# Nanobody mutations at the interface with phosphoribosyl-AMP cyclohydrolase

The target was a bacterial phosphoribosyl-AMP cyclohydrolase: MNNNIKCEEGAVFSPRFDANGLIVAVVSDADTLEVLMVAYMNEQALNQTLKTGIAHYWSRSRNTLWKKGETSGNFQDIEEIRVDCDQDALWLKVKVRGSGPTCHTGRKSCFYRRMDQQKKLFFKS

The starting nanobody, numbered sequentially along its chain, was: EVQLVESGGGLVKPGGSLRLSCAASGFTGGDYLMAWFRQAPGKEREFVSKILRDGETDYADSVKGRFTISRDNAKNSLYLQMNSLRAEDTAVYYCARNYLSRYVYRRIWGQGTLVTVSS

Predicted starting complex, target first:
Amino acid sequence: MNNNIKCEEGAVFSPRFDANGLIVAVVSDADTLEVLMVAYMNEQALNQTLKTGIAHYWSRSRNTLWKKGETSGNFQDIEEIRVDCDQDALWLKVKVRGSGPTCHTGRKSCFYRRMDQQKKLFFKS
Amino acid sequence: EVQLVESGGGLVKPGGSLRLSCAASGFTGGDYLMAWFRQAPGKEREFVSKILRDGETDYADSVKGRFTISRDNAKNSLYLQMNSLRAEDTAVYYCARNYLSRYVYRRIWGQGTLVTVSS
């Protein structure tokens, strides 16, 4: 396939959705770069995100568009979007309105546990 | 070099009006939206109003009916007409623009203009 050079080296934003029409989005705090969550977008979610500047995802469990923060008021304002080299993943740098939690557990980040050398989880201090 | 420069801030009495302007320069790509945010002393920056590329507008509840966002594409300028100003509107007001160049989608901020509403 002769498109790899265009995808990896070209200037054209051409996101590669998977067989289910989804692309992964890694979401981080725009100031600290701490990873907050990982979610999926379909084309509709990506277009709404670009149009409105508010992160939208695709809920695989509900099979519907998900405007992050709509219930809590903790919307994710987009500061920057990057793509990985083959454009099959997105990196969203966001500011969370109200400085509120991203995770439903009340934490800033969904990545709140670490694995140790015994493969046990413990909470990030 | 992309740049947003705000102007029109100042001191105004409660109930008064101000019109803020934001001049955009250096943008070679299309935008998705322009917006106004504000930051009062000791508070987080908060959304005030936005205007999407298709002209759709949105306002924070606290300013609805008092503030009007508009843009002039020929002059590459964004405006915020602020009427019936209250003390709680005192803040530094920032212009923002979300745009996609061939390399990056990002929000660009101006340096801000101060609005003080005081007797």

All structures and binding outcomes here were computed, and none was checked by experiment.

## The loops facing the target's helix and strand

The first mutant combined Y to D at position 32 in CDR1 with L to P at position 52 in CDR2, and was predicted to bind far more weakly than the start. Binder Y32 had rested against target L50, and binder L52 against target K51 and T52, all on a helix. The mutant had no reliable bound structure. Aspartate is a poor partner for leucine and proline restricts the backbone, so either mutation could have been responsible. Neither was kept.

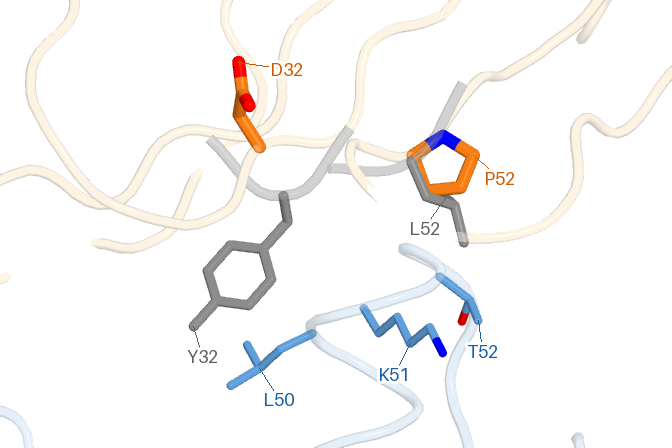
Y to D at position 32 and L to P at position 52, with old side chains in gray, new ones in orange, and target L50, K51 and T52 in blue. Each close-up shows one of several predicted models, with close polar atoms joined by dashes; the discussion ignores those that don't recur across predictions.

In CDR3, Y to S at position 105 together with R to Y at position 106 was computed to be highly unfavorable. Binder Y105 had nestled against target L50, I78 and I81, with a side-chain hydrogen bond to the L50 backbone and a main-chain one to I81. Binder R106 had leaned on target E80. The mutant could not be placed with confidence, plausibly because serine cannot cover a hydrophobic patch as a ring does, although the two mutations were not separated.

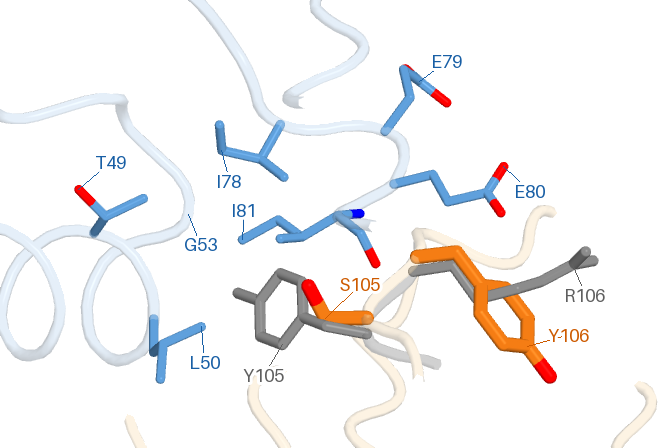
Y to S at position 105 and R to Y at position 106, overlaid on the earlier design's pose near target L50, I78, E80 and I81.

Pairing V to N at position 104 with R to L at position 106, also in CDR3, left predicted binding about the same. Both original residues had lain against target E80. Leucine still did, and asparagine now formed a hydrogen bond to it. Elsewhere, binder E44 gained a hydrogen bond to target S99, while binder Y103 lost its contact with target A11. The gains and losses may have cancelled out.

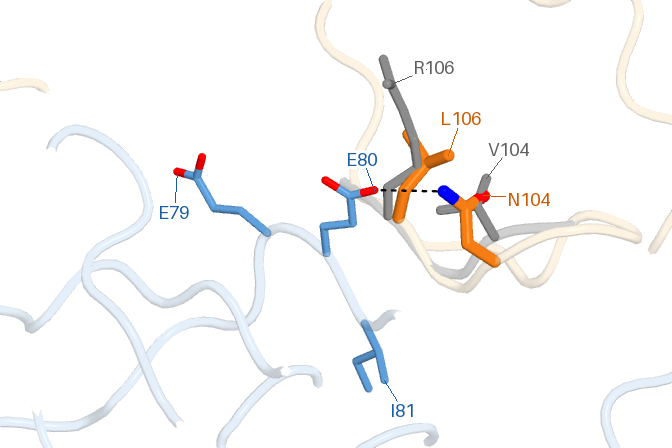
V to N at position 104 and R to L at position 106, beside target E79, E80 and I81.

On its own, V to I at position 104 was computed to be neutral. Valine had sat against target E80, whereas isoleucine only grazed E80 and I81. The extra carbon apparently found nothing useful to fill, and the start remained the best design so far.

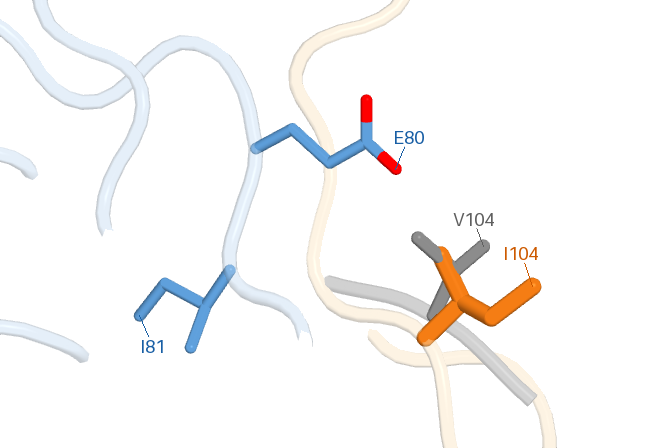
V to I at position 104, with target E80 and I81.

## Around target A11, T52 and E80

The CDR3 mutation Y to G at position 103 was expected to help. Tyrosine had rested on A11 in a target loop, and glycine instead made a backbone-to-backbone hydrogen bond with that residue. Glycine has no bulk and can adopt unusual backbone angles, which may have let the two main chains approach each other. This mutant became the best design so far.

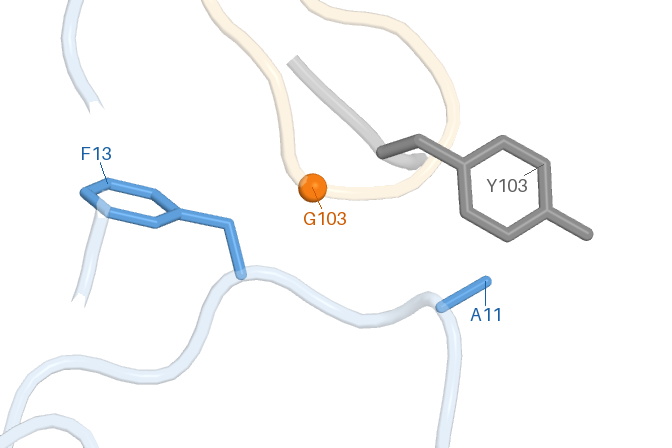
Y to G at position 103, near target A11 and F13.

On that background, L to K at position 33 in CDR1 and R to S at position 102 in CDR3 were together expected to hurt badly. Binder L33 had pressed against target T52, while binder R102 had only brushed target A11. No dependable binding arrangement emerged for the mutant. Burying a lysine charge is one plausible cost, but the serine could also have contributed.

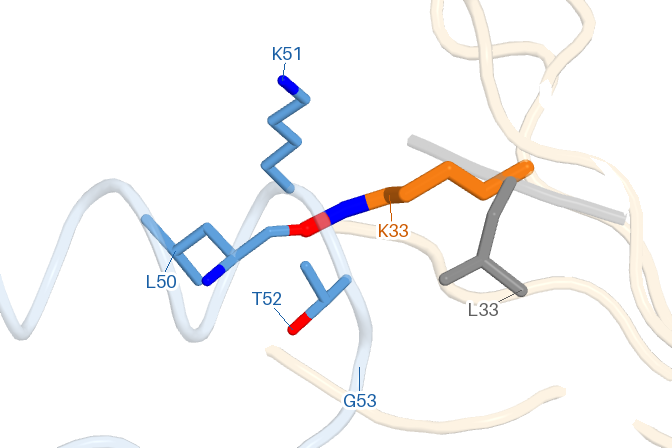
L to K at position 33, facing target L50, K51, T52 and G53.

V to I at position 104 was tried again, now next to G103, and made no appreciable difference to predicted binding. In this setting valine and isoleucine alike only skimmed target E80 and I81, suggesting that this side chain contributed little. Valine stayed.

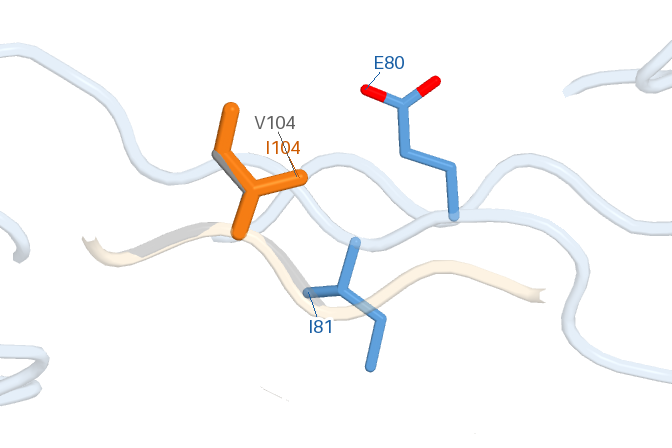
V to I at position 104, alongside target E80 and I81.

## In and around the site at target L50 to T52

A mutant with L to F at position 33 and Y to I at position 105 was predicted to bind much more weakly. It altered both the CDR1 contact with target T52 and the CDR3 contact with target L50, I78 and I81, and gave no trustworthy complex. Both replacements were hydrophobic, so that property alone did not seem to be enough. Shape or hydrogen bonding probably mattered too.

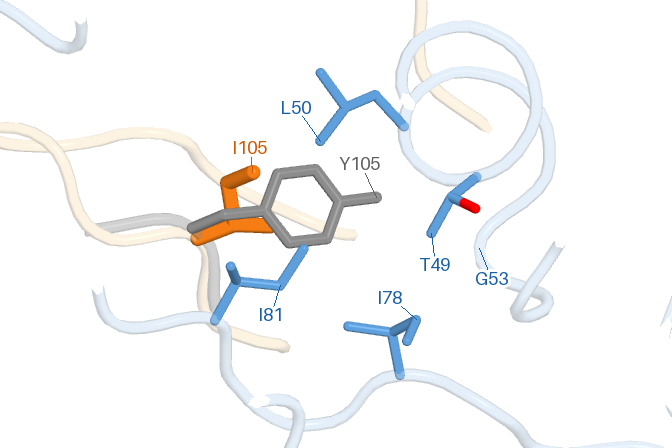
Y to I at position 105, among target T49, L50, G53, I78 and I81.

The single mutation Y to F at position 105 was computed to be strongly unfavorable. Phenylalanine retains the ring but lacks the hydroxyl through which tyrosine had bonded to the backbone of target L50, and without it the binder's placement became uncertain. That bond may have fixed the ring over the hydrophobic patch. Serine and isoleucine fit this reading, since one has a hydroxyl with too little reach and the other has none.

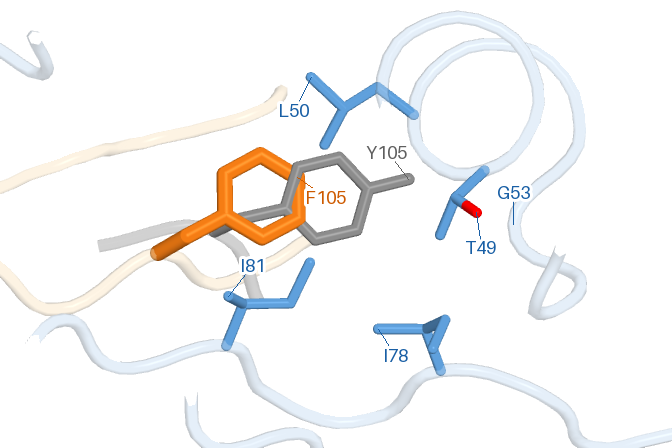
Y to F at position 105, with target T49, L50, G53, I78 and I81.

With D to I at position 31 in CDR1, the nanobody was predicted to bind more tightly. Neither residue made a lasting contact with the target, so the contacts did not explain the gain. An indirect effect on the loop carrying binder Y32 and L33 was possible. I31 joined G103 in the best design so far.

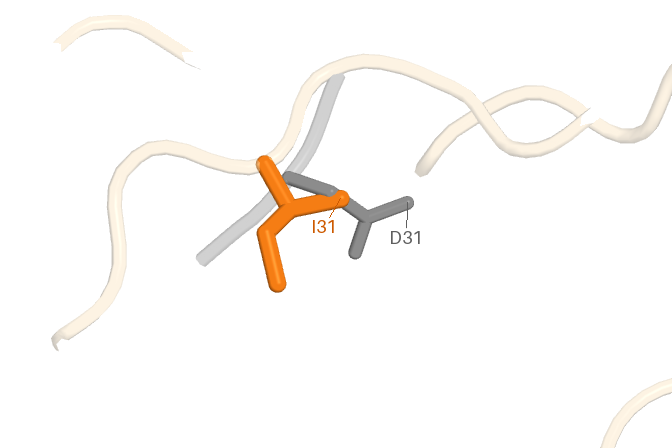
D to I at position 31, with no target residue close enough to be drawn.

Next came L to T at position 33 with R to H at position 106, a combination expected to hurt severely. The old residues had lain against target T52 and E80, respectively, and the mutant's contacts could not be modelled reliably. Position 106 had already accepted leucine, which cast some suspicion on the smaller, more polar threonine, but histidine could not be cleared.

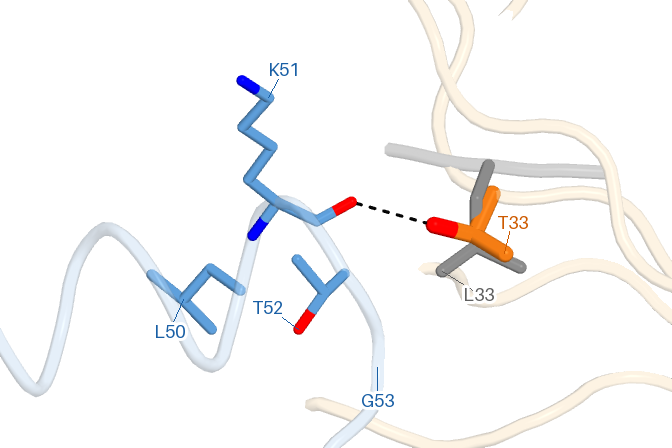
L to T at position 33, opposite target L50, K51, T52 and G53.

Far weaker binding was predicted for L to V at position 33 combined with Y to V at position 105. No convincing complex replaced the earlier contacts with target T52 and the patch around L50. Valine is shorter than either original residue and has no hydroxyl. Given the phenylalanine result, the mutation at 105 might have sufficed, so the effect at 33 remained unknown.

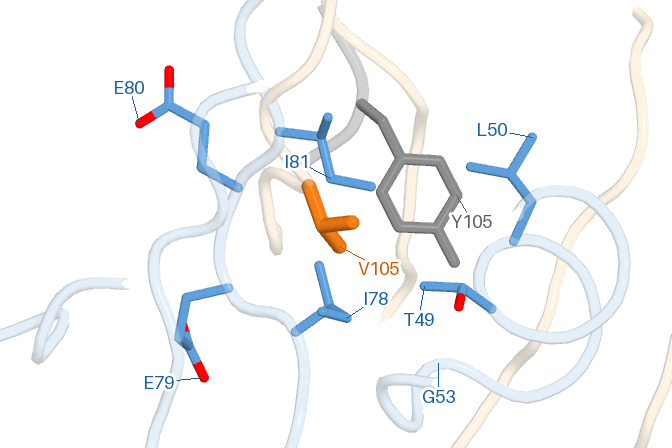
Y to V at position 105, overlaid on the earlier design's pose near target L50, I78 and I81.

In CDR2, L to Y at position 52 was computed to be very unfavorable. Leucine had touched both K51 and T52 of the target, but tyrosine kept only T52. The salt bridges from binder D54 to target K51 and from binder R107 to target D77 also disappeared. The larger ring may have shifted the whole binder, which would explain how a CDR2 mutation cost a contact in CDR3. Leucine was retained.

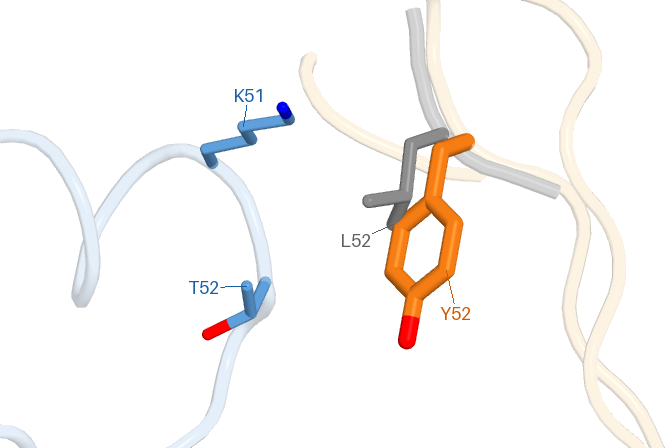
L to Y at position 52, beside target K51 and T52.

## CDR3 and CDR1, at and behind the contact surface

N to Y at position 98, early in CDR3, was expected to hurt greatly. Asparagine had made only glancing contact with target G53 and I78, yet the mutant had no well-defined bound position. There was perhaps no room for a ring. A lightly contacting residue can still occupy a tight space or support the shape of its loop.

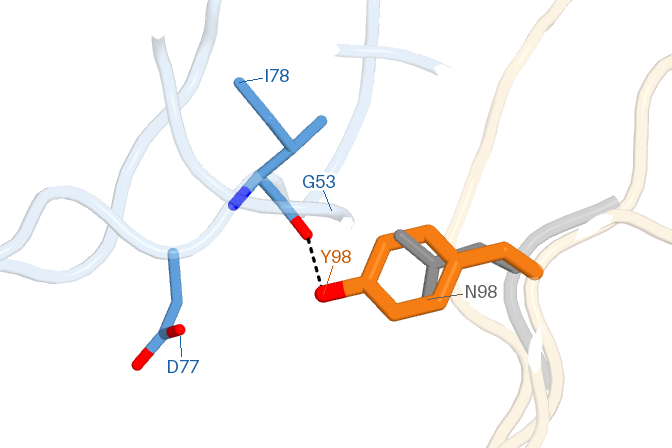
N to Y at position 98, near target G53, D77 and I78.

Predicted binding was essentially unchanged by R to K at position 106. Lysine lay against target E80 as arginine had, preserving a long, positively charged side chain beside an acidic one. The earlier tolerance of leucine suggested that the charge itself was dispensable. The best design so far kept arginine.

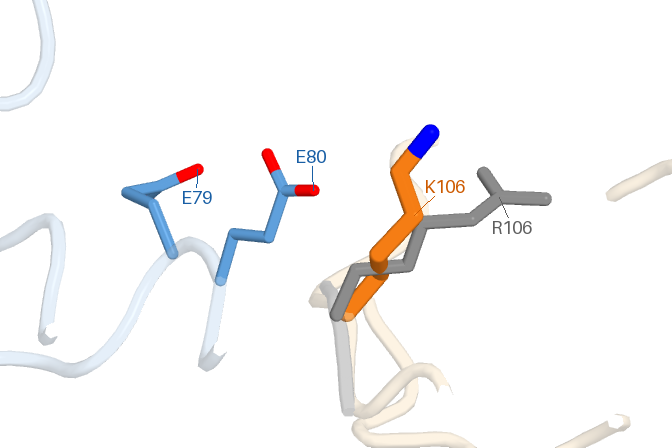
R to K at position 106, next to target E79 and E80.

The CDR1 mutant with Y to L at position 32 was predicted to bind far more weakly and was set aside. Leucine still rested against target L50, as tyrosine had, so the contacts alone did not account for the loss. The broad, flat ring may have fitted that surface better or supported neighboring binder residues.

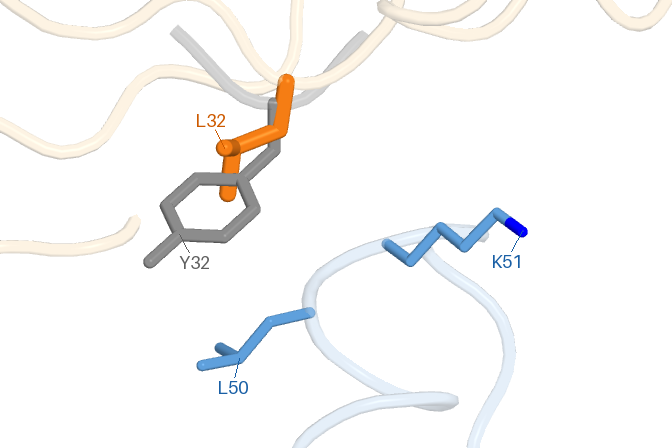
Y to L at position 32, with target L50 and K51.

Together, G to T at position 30 in CDR1 and Y to V at position 99 in CDR3 were computed to be favorable. Neither position held a persistent target contact before or after, but binder N98 gained a hydrogen bond to the backbone of target I78. Threonine and valine both branch close to the main chain and may have adjusted the loops, though neither could be credited alone. Both were carried forward.

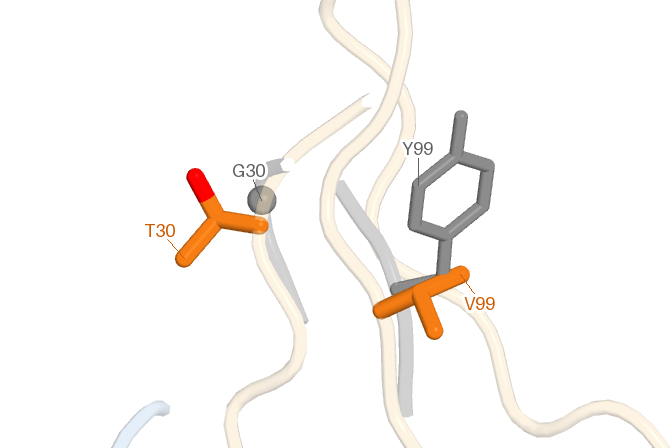
G to T at position 30 and Y to V at position 99, with no target residue near enough to be shown.

## The whole interface

The best design overall carried G to T at position 30, D to I at position 31, Y to V at position 99 and Y to G at position 103. Its interface was modelled with confidence, and it was predicted to bind far more tightly than the start.

Its sequence was: EVQLVESGGGLVKPGGSLRLSCAASGFTGTIYLMAWFRQAPGKEREFVSKILRDGETDYADSVKGRFTISRDNAKNSLYLQMNSLRAEDTAVYYCARNVLSRGVYRRIWGQGTLVTVSS

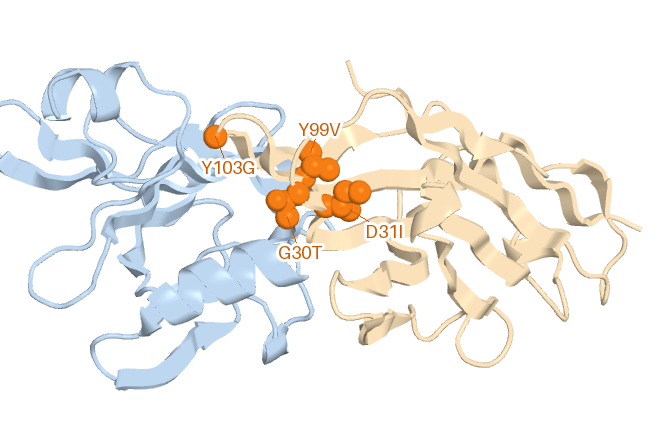
The final complex, with the target in pale blue, the binder in pale orange and the side chains that differ from the start as orange spheres.

## What this target wants from a binder

The predictions favored tyrosine at binder position 105, with its ring against target L50, I78 and I81 and its hydroxyl bonded to the L50 backbone. Along the target helix they favored tyrosine at binder position 32 and leucine at 52. Leucine also looked safest at 33, although it was never mutated alone.

Hydrogen bonds to the target backbone surrounded this core, from binder K50 to target T52, N98 to I78, G103 to A11, Y105 to I81 and R107 to E79. Acidic binder residues D54 and E56 paired with target K51, and basic binder R107 with target D77. Binder L100 lay against target F13, while framework residues E44, F47 and W109 reached target S99, R97 and E79, respectively.

The predicted gains came from glycine at binder position 103 and from residues without lasting target contact: isoleucine at 31, and threonine at 30 together with valine at 99. Positions 104 and 106 accepted some alternatives without benefit. The predictions argued against removing the hydroxyl at 105, giving up the ring at 32, or introducing a bulky ring at 52 or 98.